Researcher: The target is a heavy metal-associated domain-containing protein from Lactobacillales, or possibly one domain of it: MMNEVNSSHKWLLEGIDCANCAAKVERGVASIPGVTESNVNFMTKTLRFEVSDEQENLTLANIQEKLTSWNQTLL

The starting nanobody, numbered sequentially along its chain, is: EVQLVESGGGLVQAGGSLRLSCVASGIIVSTSALAWYRQPPGNERDWVATIARHLIIYADSVKGRFTVSRDNAKNTLYLQMNSLEPEDTATYYCWDYRNRIWGQGTLVTVSS

Computed backbone of the complex, before any changes:
Amino acid sequence: MMNEVNSSHKWLLEGIDCANCAAKVERGVASIPGVTESNVNFMTKTLRFEVSDEQENLTLANIQEKLTSWNQTLL
Amino acid sequence: EVQLVESGGGLVQAGGSLRLSCVASGIIVSTSALAWYRQPPGNERDWVATIARHLIIYADSVKGRFTVSRDNAKNTLYLQMNSLEPEDTATYYCWDYRNRIWGQGTLVTVSS
């Protein structure tokens, strides 16, 4: 862990009602470049993650796109 | 042809509430990936919230104050905005990820 100007984010994830779905979100977010921590709390419906400072806006957009893509795949 | 039409904007005092509508045609709201964005005067568009099927994601800045919902019979996406602050002043847009179509926007002005 580098002591960066990391931004911490807590997004509310309504509609996650399966542990496998929550685990997919957590792993997928963790795999995105620029994400340093990723945790999905299934009970509070919360995705928490930290983003390195240099490409924050791009990283946030990538997470949004990933989450919409995964939801369509889970159909 | 896909079309998104926002409405419901207006002038509201800080602390107030407002509900925005995005009426869609050419797509089915219940199965579409859609988002709300906003553009404050003189600034870039900022992401507000995304809905895809049953998943809803909110930006940090609006968490707990804004709620996304939809009425499938009316093919309409809603944004309920509570505890409004002057910094929520913006033109609000809905966005369709698949077709990459914006609505024309609806202006929300929050006065102190």

Modeller: Every structure and binding outcome here comes from computation rather than experiment.

Researcher: The first candidate has L to R at position 55, in the binder's CDR2. How does it fare?

Modeller: It is predicted to be harmful. Neither it nor the starting design has a reliable pose on the target, so contacts cannot explain the cost of adding a positive charge.

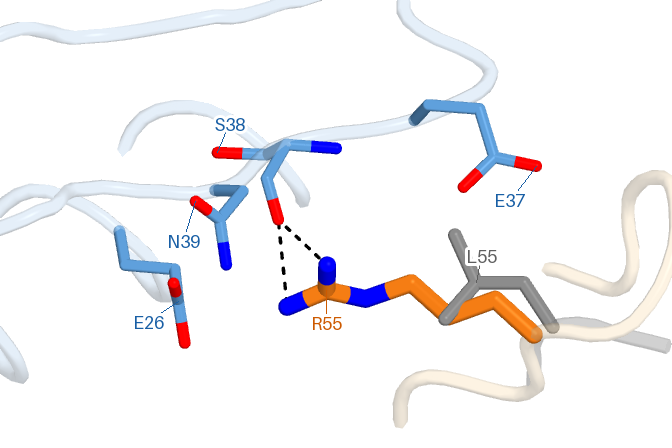
L to R at position 55, with the old binder overlaid on the new pose, the old side chain gray, the new one orange and target E26, E37, S38 and N39 blue. Each close-up shows one of several predicted models, with close polar atoms joined by dashes; the discussion ignores those that don't recur across predictions.

Researcher: What about L to V at position 55?

Modeller: That is a poorer predicted binder than the start. Valine stays hydrophobic with a shorter reach, but the placement is too uncertain to identify a lost contact.

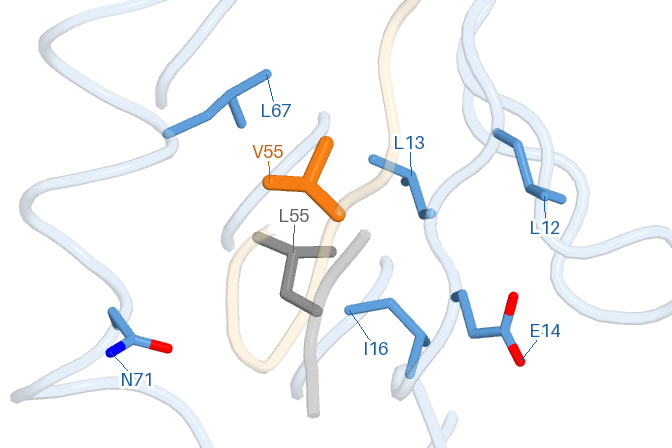
L to V at position 55, with target L13, I16, L67 and N71.

Researcher: And A to Y at position 33, in CDR1?

Modeller: It is inferior by the score. A methyl group becomes a bulky aromatic side chain, with no dependable pose to show what it meets.

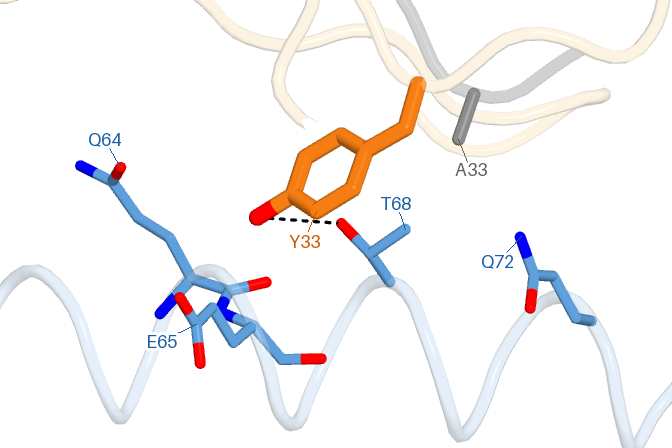
A to Y at position 33, with target Q64, E65, T68 and Q72.

Researcher: What does L to Y at position 55 do?

Modeller: It is predicted to diminish binding. Tyrosine brings a ring and a polar hydroxyl, and the binder's position remains unresolved.

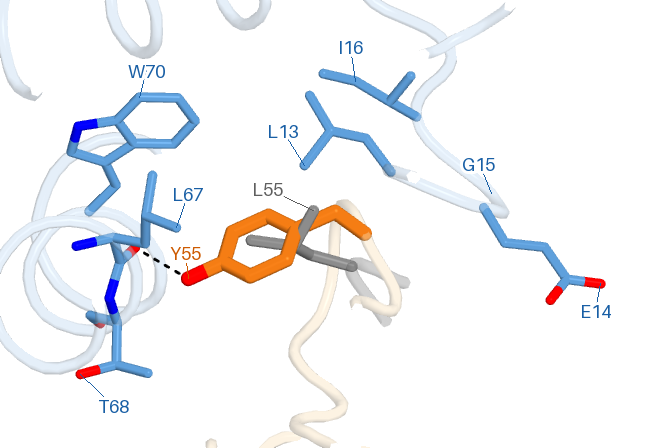
L to Y at position 55, with target L13, I16, L67 and W70.

Researcher: How about A to N at position 52, also in CDR2?

Modeller: This candidate is expected to be a weaker binder. The amide can make hydrogen bonds, but no partner can be assigned with confidence.

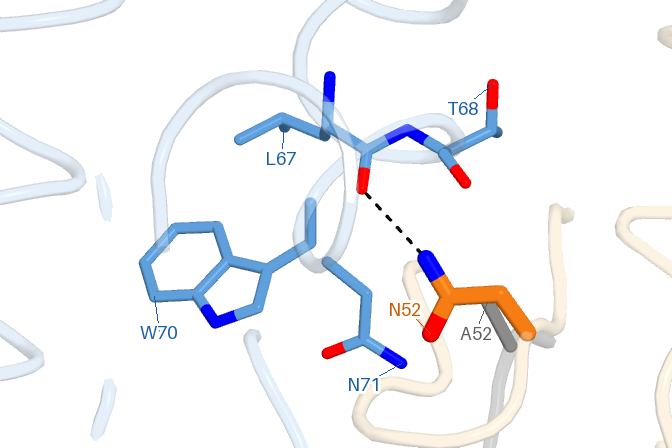
A to N at position 52, with target L67, T68, W70 and N71.

Researcher: And A to L at position 52?

Modeller: That is predicted to be harmful too. Since both a polar and a nonpolar replacement lose to alanine, small size may matter, though there is no trustworthy pose to support that inference.

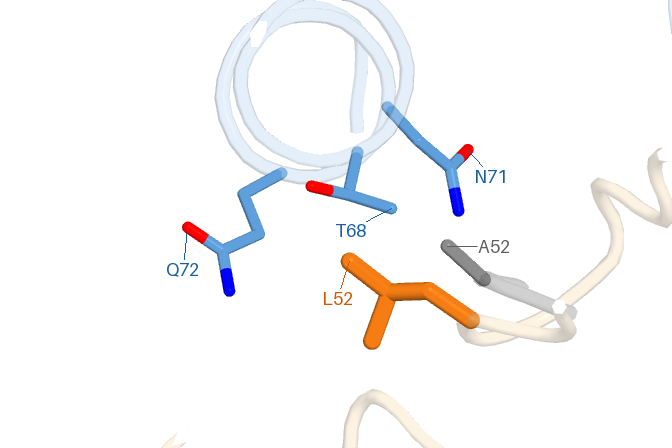
A to L at position 52, with target T68, N71 and Q72.

Researcher: What happens with I to Q at position 57, further along CDR2?

Modeller: It is a poorer predicted binder, so the start remains the running best. A hydrophobic side chain becomes polar, and the docking is again too doubtful to interpret.

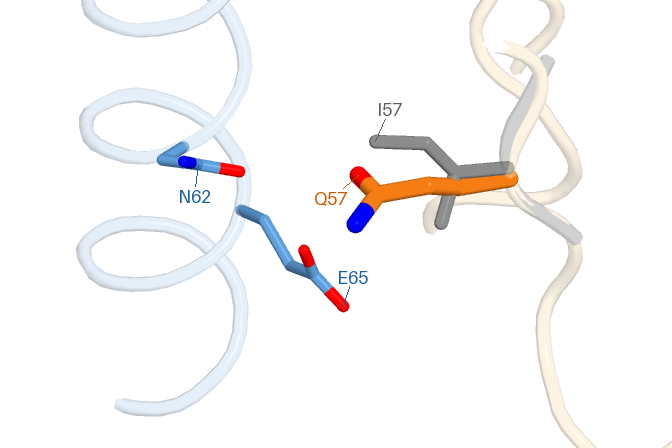
I to Q at position 57, with the old binder overlaid on the new pose and target N62 and E65.

Researcher: What about Y to F at position 97, in CDR3?

Modeller: It is predicted to be helpful and becomes the running best. The binder now has a credible pose, with its F97 resting against Q64 and T68 on a target helix. The replacement removes only the hydroxyl, so a plain ring may fit that surface more easily, although the tyrosine's contacts are unknown.

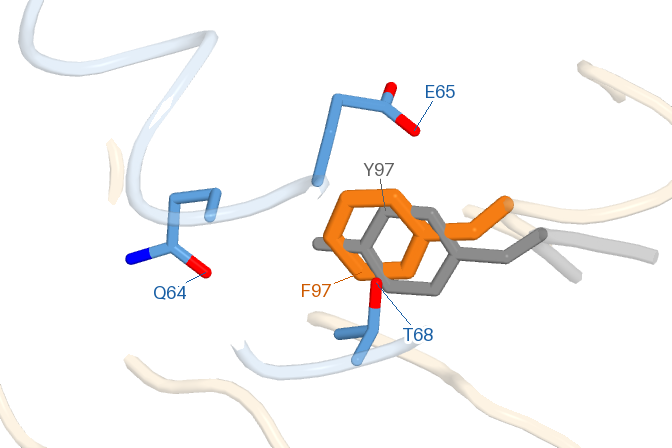
Y to F at position 97, with target Q64, E65 and T68.

Researcher: With F97 carried forward, how does L to Y at position 55 fare?

Modeller: It is expected to be a much weaker binder. In the running best, binder L55 touches target I16, whereas tyrosine leaves the whole placement uncertain. Its bulk or its hydroxyl could be responsible.

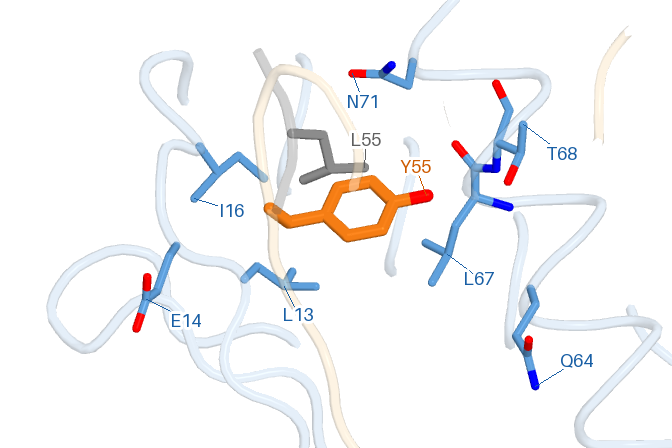
L to Y at position 55, with target L13, I16, L67 and N71.

Researcher: And L to R at position 55 on that same background?

Modeller: It is predicted to diminish binding sharply. No reliable pose remains, plausibly because a charged group is a poor substitute for leucine beside the target's hydrophobic I16.

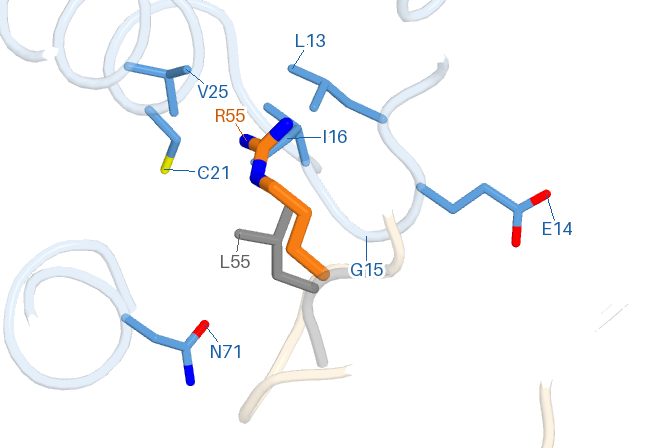
L to R at position 55, with the variant overlaid on the earlier design's pose and target L13, I16, C21 and V25.

Researcher: What does Y to M at position 58, in CDR2, do?

Modeller: It is far inferior by the score. Binder Y58 lies against L12 and E14 on a target strand, and its backbone hydrogen-bonds to that of L12. With methionine, the binder cannot be placed confidently. A flexible chain may not support that pairing as tyrosine does.

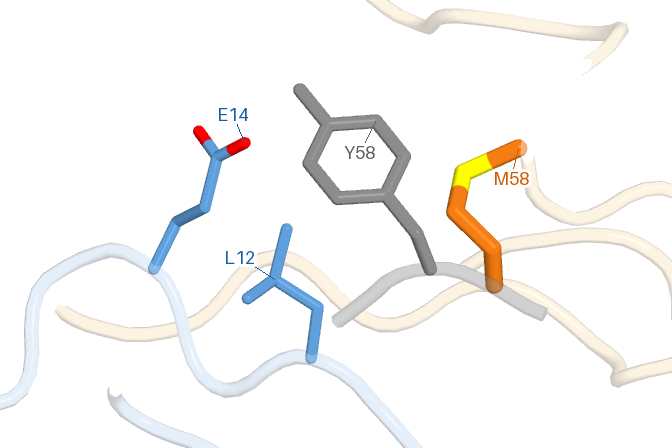
Y to M at position 58, with target L12 and E14.

Researcher: How about H to G at position 54, in the same loop?

Modeller: That is predicted to be harmful, so histidine stays. Binder H54 sits against target G15 and L75, while glycine only grazes them and E14. Binder K63 also loses its contact with target L12. The lost packing probably matters, and glycine may loosen the loop too.

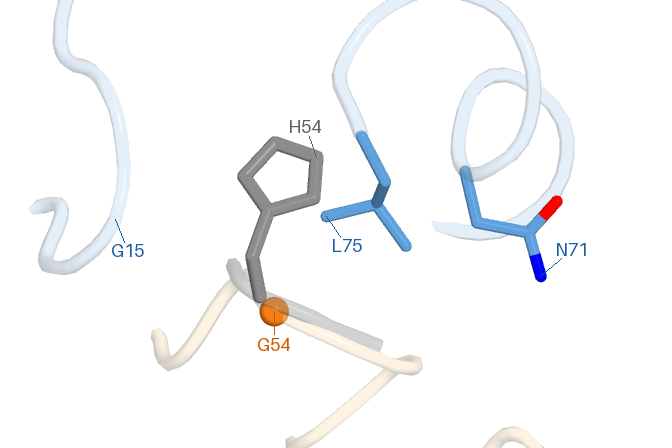
H to G at position 54, with target G15, N71 and L75.

Researcher: What happens with L to F at position 55?

Modeller: It is predicted to boost binding greatly, and joins F97 in the running best. Where leucine meets only target I16, phenylalanine reaches L13, G15, I16 and N71, and makes a backbone hydrogen bond to N71.

Its neighbours adjust as well. Binder H54 gains a backbone hydrogen bond to target N71, and binder R53 trades packing against N71 for a backbone hydrogen bond to target Q72. Binder A52 shifts from target T68 to Q72, and binder A33 also leaves T68.

A large nonpolar ring seems to fill the space between the target's strand and helix. That would fit valine being too small and arginine too polar, and it points to the hydroxyl as tyrosine's problem.

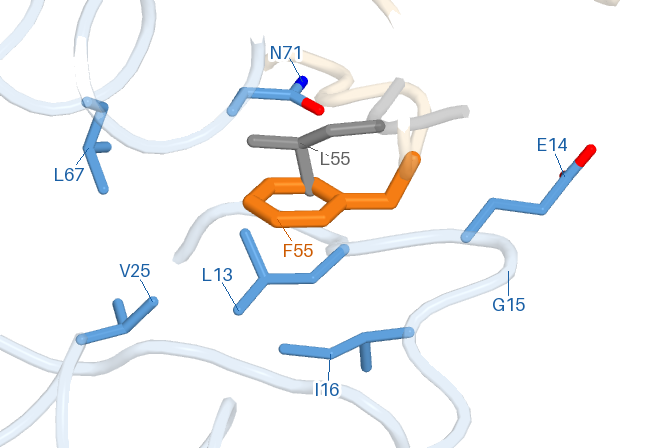
L to F at position 55, with target L13, G15, I16 and N71.

Researcher: From there, what about I to V at position 57?

Modeller: It is a better predicted binder and becomes the running best. Valine touches target W11, L13 and L67, just as isoleucine does, so the contacts don't explain the gain. Perhaps the smaller side chain settles into this hydrophobic patch with less crowding.

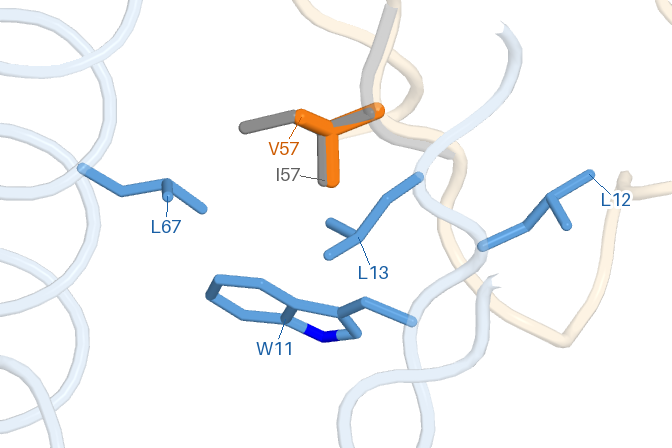
I to V at position 57, with target W11, L12, L13 and L67.

Researcher: And Y to N at position 58?

Modeller: That is predicted to be very harmful. Tyrosine's contacts with target L12 and E14 give way to an unreliable pose. Asparagine is polar but short, which suggests that hydrogen-bonding ability alone is not enough here.

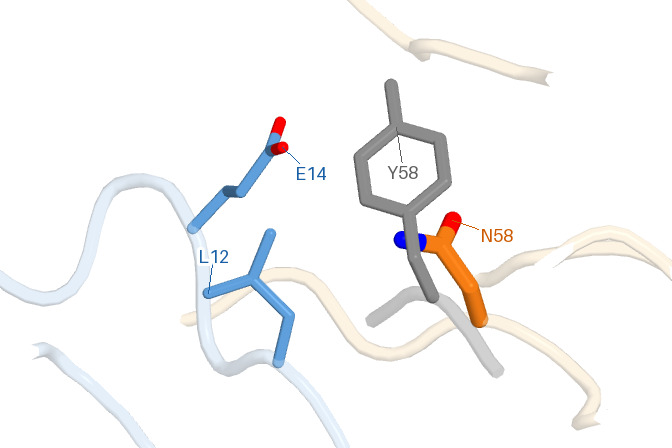
Y to N at position 58, with target L12 and E14.

Researcher: How does Y to F at position 58 compare with the running best?

Modeller: It is expected to be a far weaker binder. Phenylalanine merely brushes target W11, losing the packing against L12 and E14 and the backbone bond to L12. The hydroxyl therefore seems important, although tyrosine's contacts in the running best do not show why. The same chemical change is predicted to help at position 97, so its value depends on the surroundings.

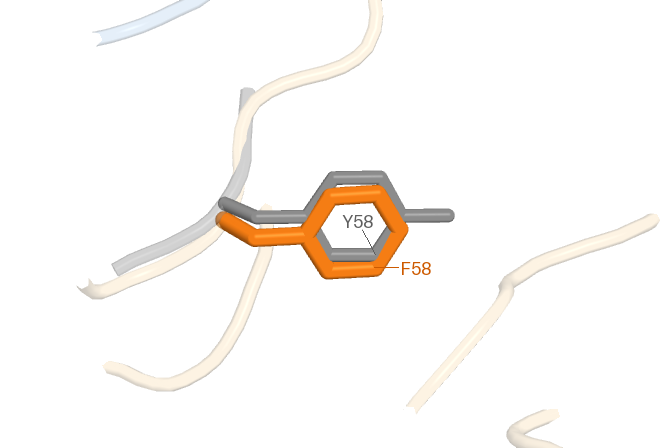
Y to F at position 58, with the old binder overlaid on the new pose and no target residue drawn.

Researcher: What does V to F at position 57 do?

Modeller: It is far inferior by the score. The ring keeps target W11, L13 and L67 and adds Q64 and T68. Binder H54 picks up target L75, while target E14 gains packing from binder I56 and a hydrogen bond from binder Y58. However, the salt bridge from binder D60 to target K10 disappears. The bulky ring may push the interface out of its preferred fit, at a cost the extra contacts do not repay.

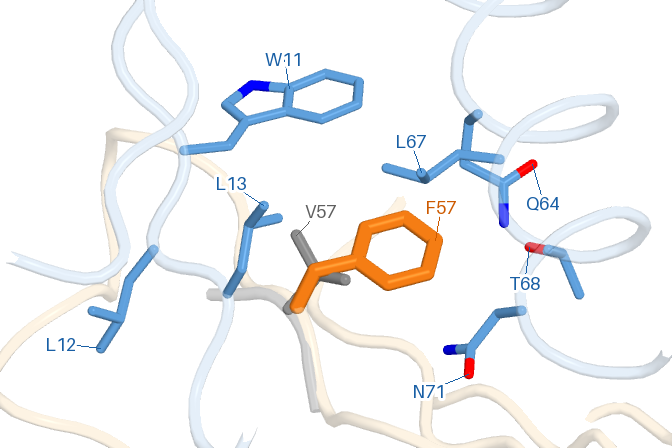
V to F at position 57, with target W11, L13, Q64, L67 and T68.

Researcher: And F to L at position 55?

Modeller: It is a much poorer predicted binder. In the running best, F55 contacts target L13, G15, I16, L67 and N71. Leucine keeps only I16 and loses the backbone bond to N71. Binder T31, A52 and R53 all let go of target Q72. Binder A33 and A52 return to target T68, and binder H54 to target L75, without making up the loss. This supports the idea that the ring also positions its neighbours.

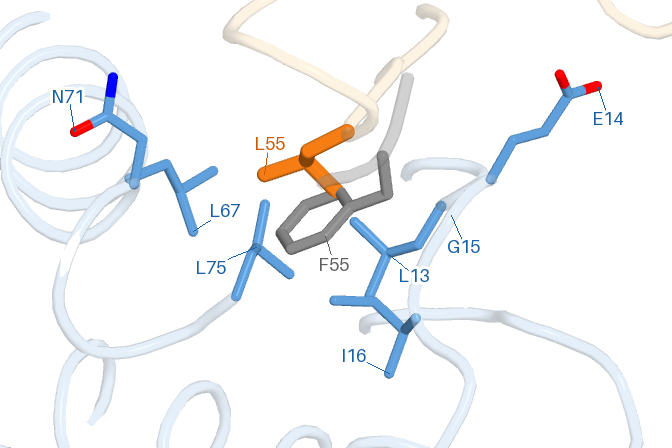
F to L at position 55, with target L13, G15, I16, L67 and N71.

Researcher: Which design is best overall?

Modeller: The one combining Y to F at position 97, L to F at position 55 and I to V at position 57. It has a confidently modelled interface and is expected to be a far stronger binder than the start.

Its sequence is: EVQLVESGGGLVQAGGSLRLSCVASGIIVSTSALAWYRQPPGNERDWVATIARHFIVYADSVKGRFTVSRDNAKNTLYLQMNSLEPEDTATYYCWDFRNRIWGQGTLVTVSS

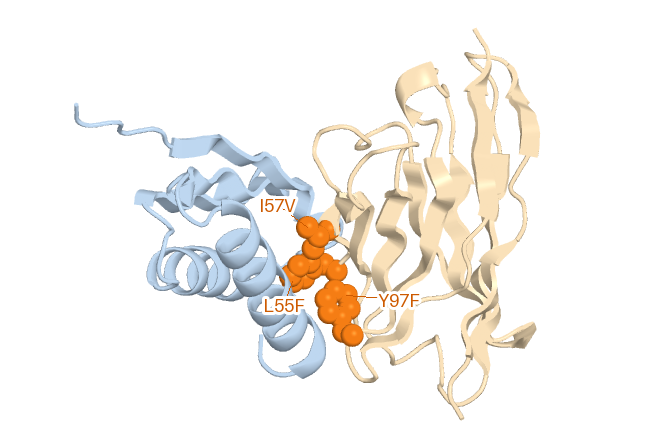
The whole final complex, with the target pale blue, the binder pale orange and the side chains that differ from the start as orange spheres.

Researcher: What does this target want from a binder?

Modeller: The predictions favor a CDR2 that pairs with the target's strand and reaches across to its helix. Binder I56 and Y58 bond backbone to backbone with target E14 and L12, respectively. Further backbone hydrogen bonds link binder H54 and F55 to target N71, and binder T31 and R53 to target Q72. Around them, binder W47 lies against target W11 and Q64, and salt bridges join binder D60 to target K10 and binder R100 to target E65, though no replacement tests these outer residues.

The favored side chains are a nonpolar aromatic ring at position 55, a compact hydrophobic group at 57, tyrosine at 58, and phenylalanine at 97, which ends up against target E65 and T68. The predictions argue against smaller, charged or hydroxyl-bearing residues at 55, a bulky ring at 57, glycine at 54, and methionine, asparagine or even phenylalanine at 58. With less certainty, because those poses are unreliable, they also discourage glutamine at 57 and enlarging the alanines at 33 and 52.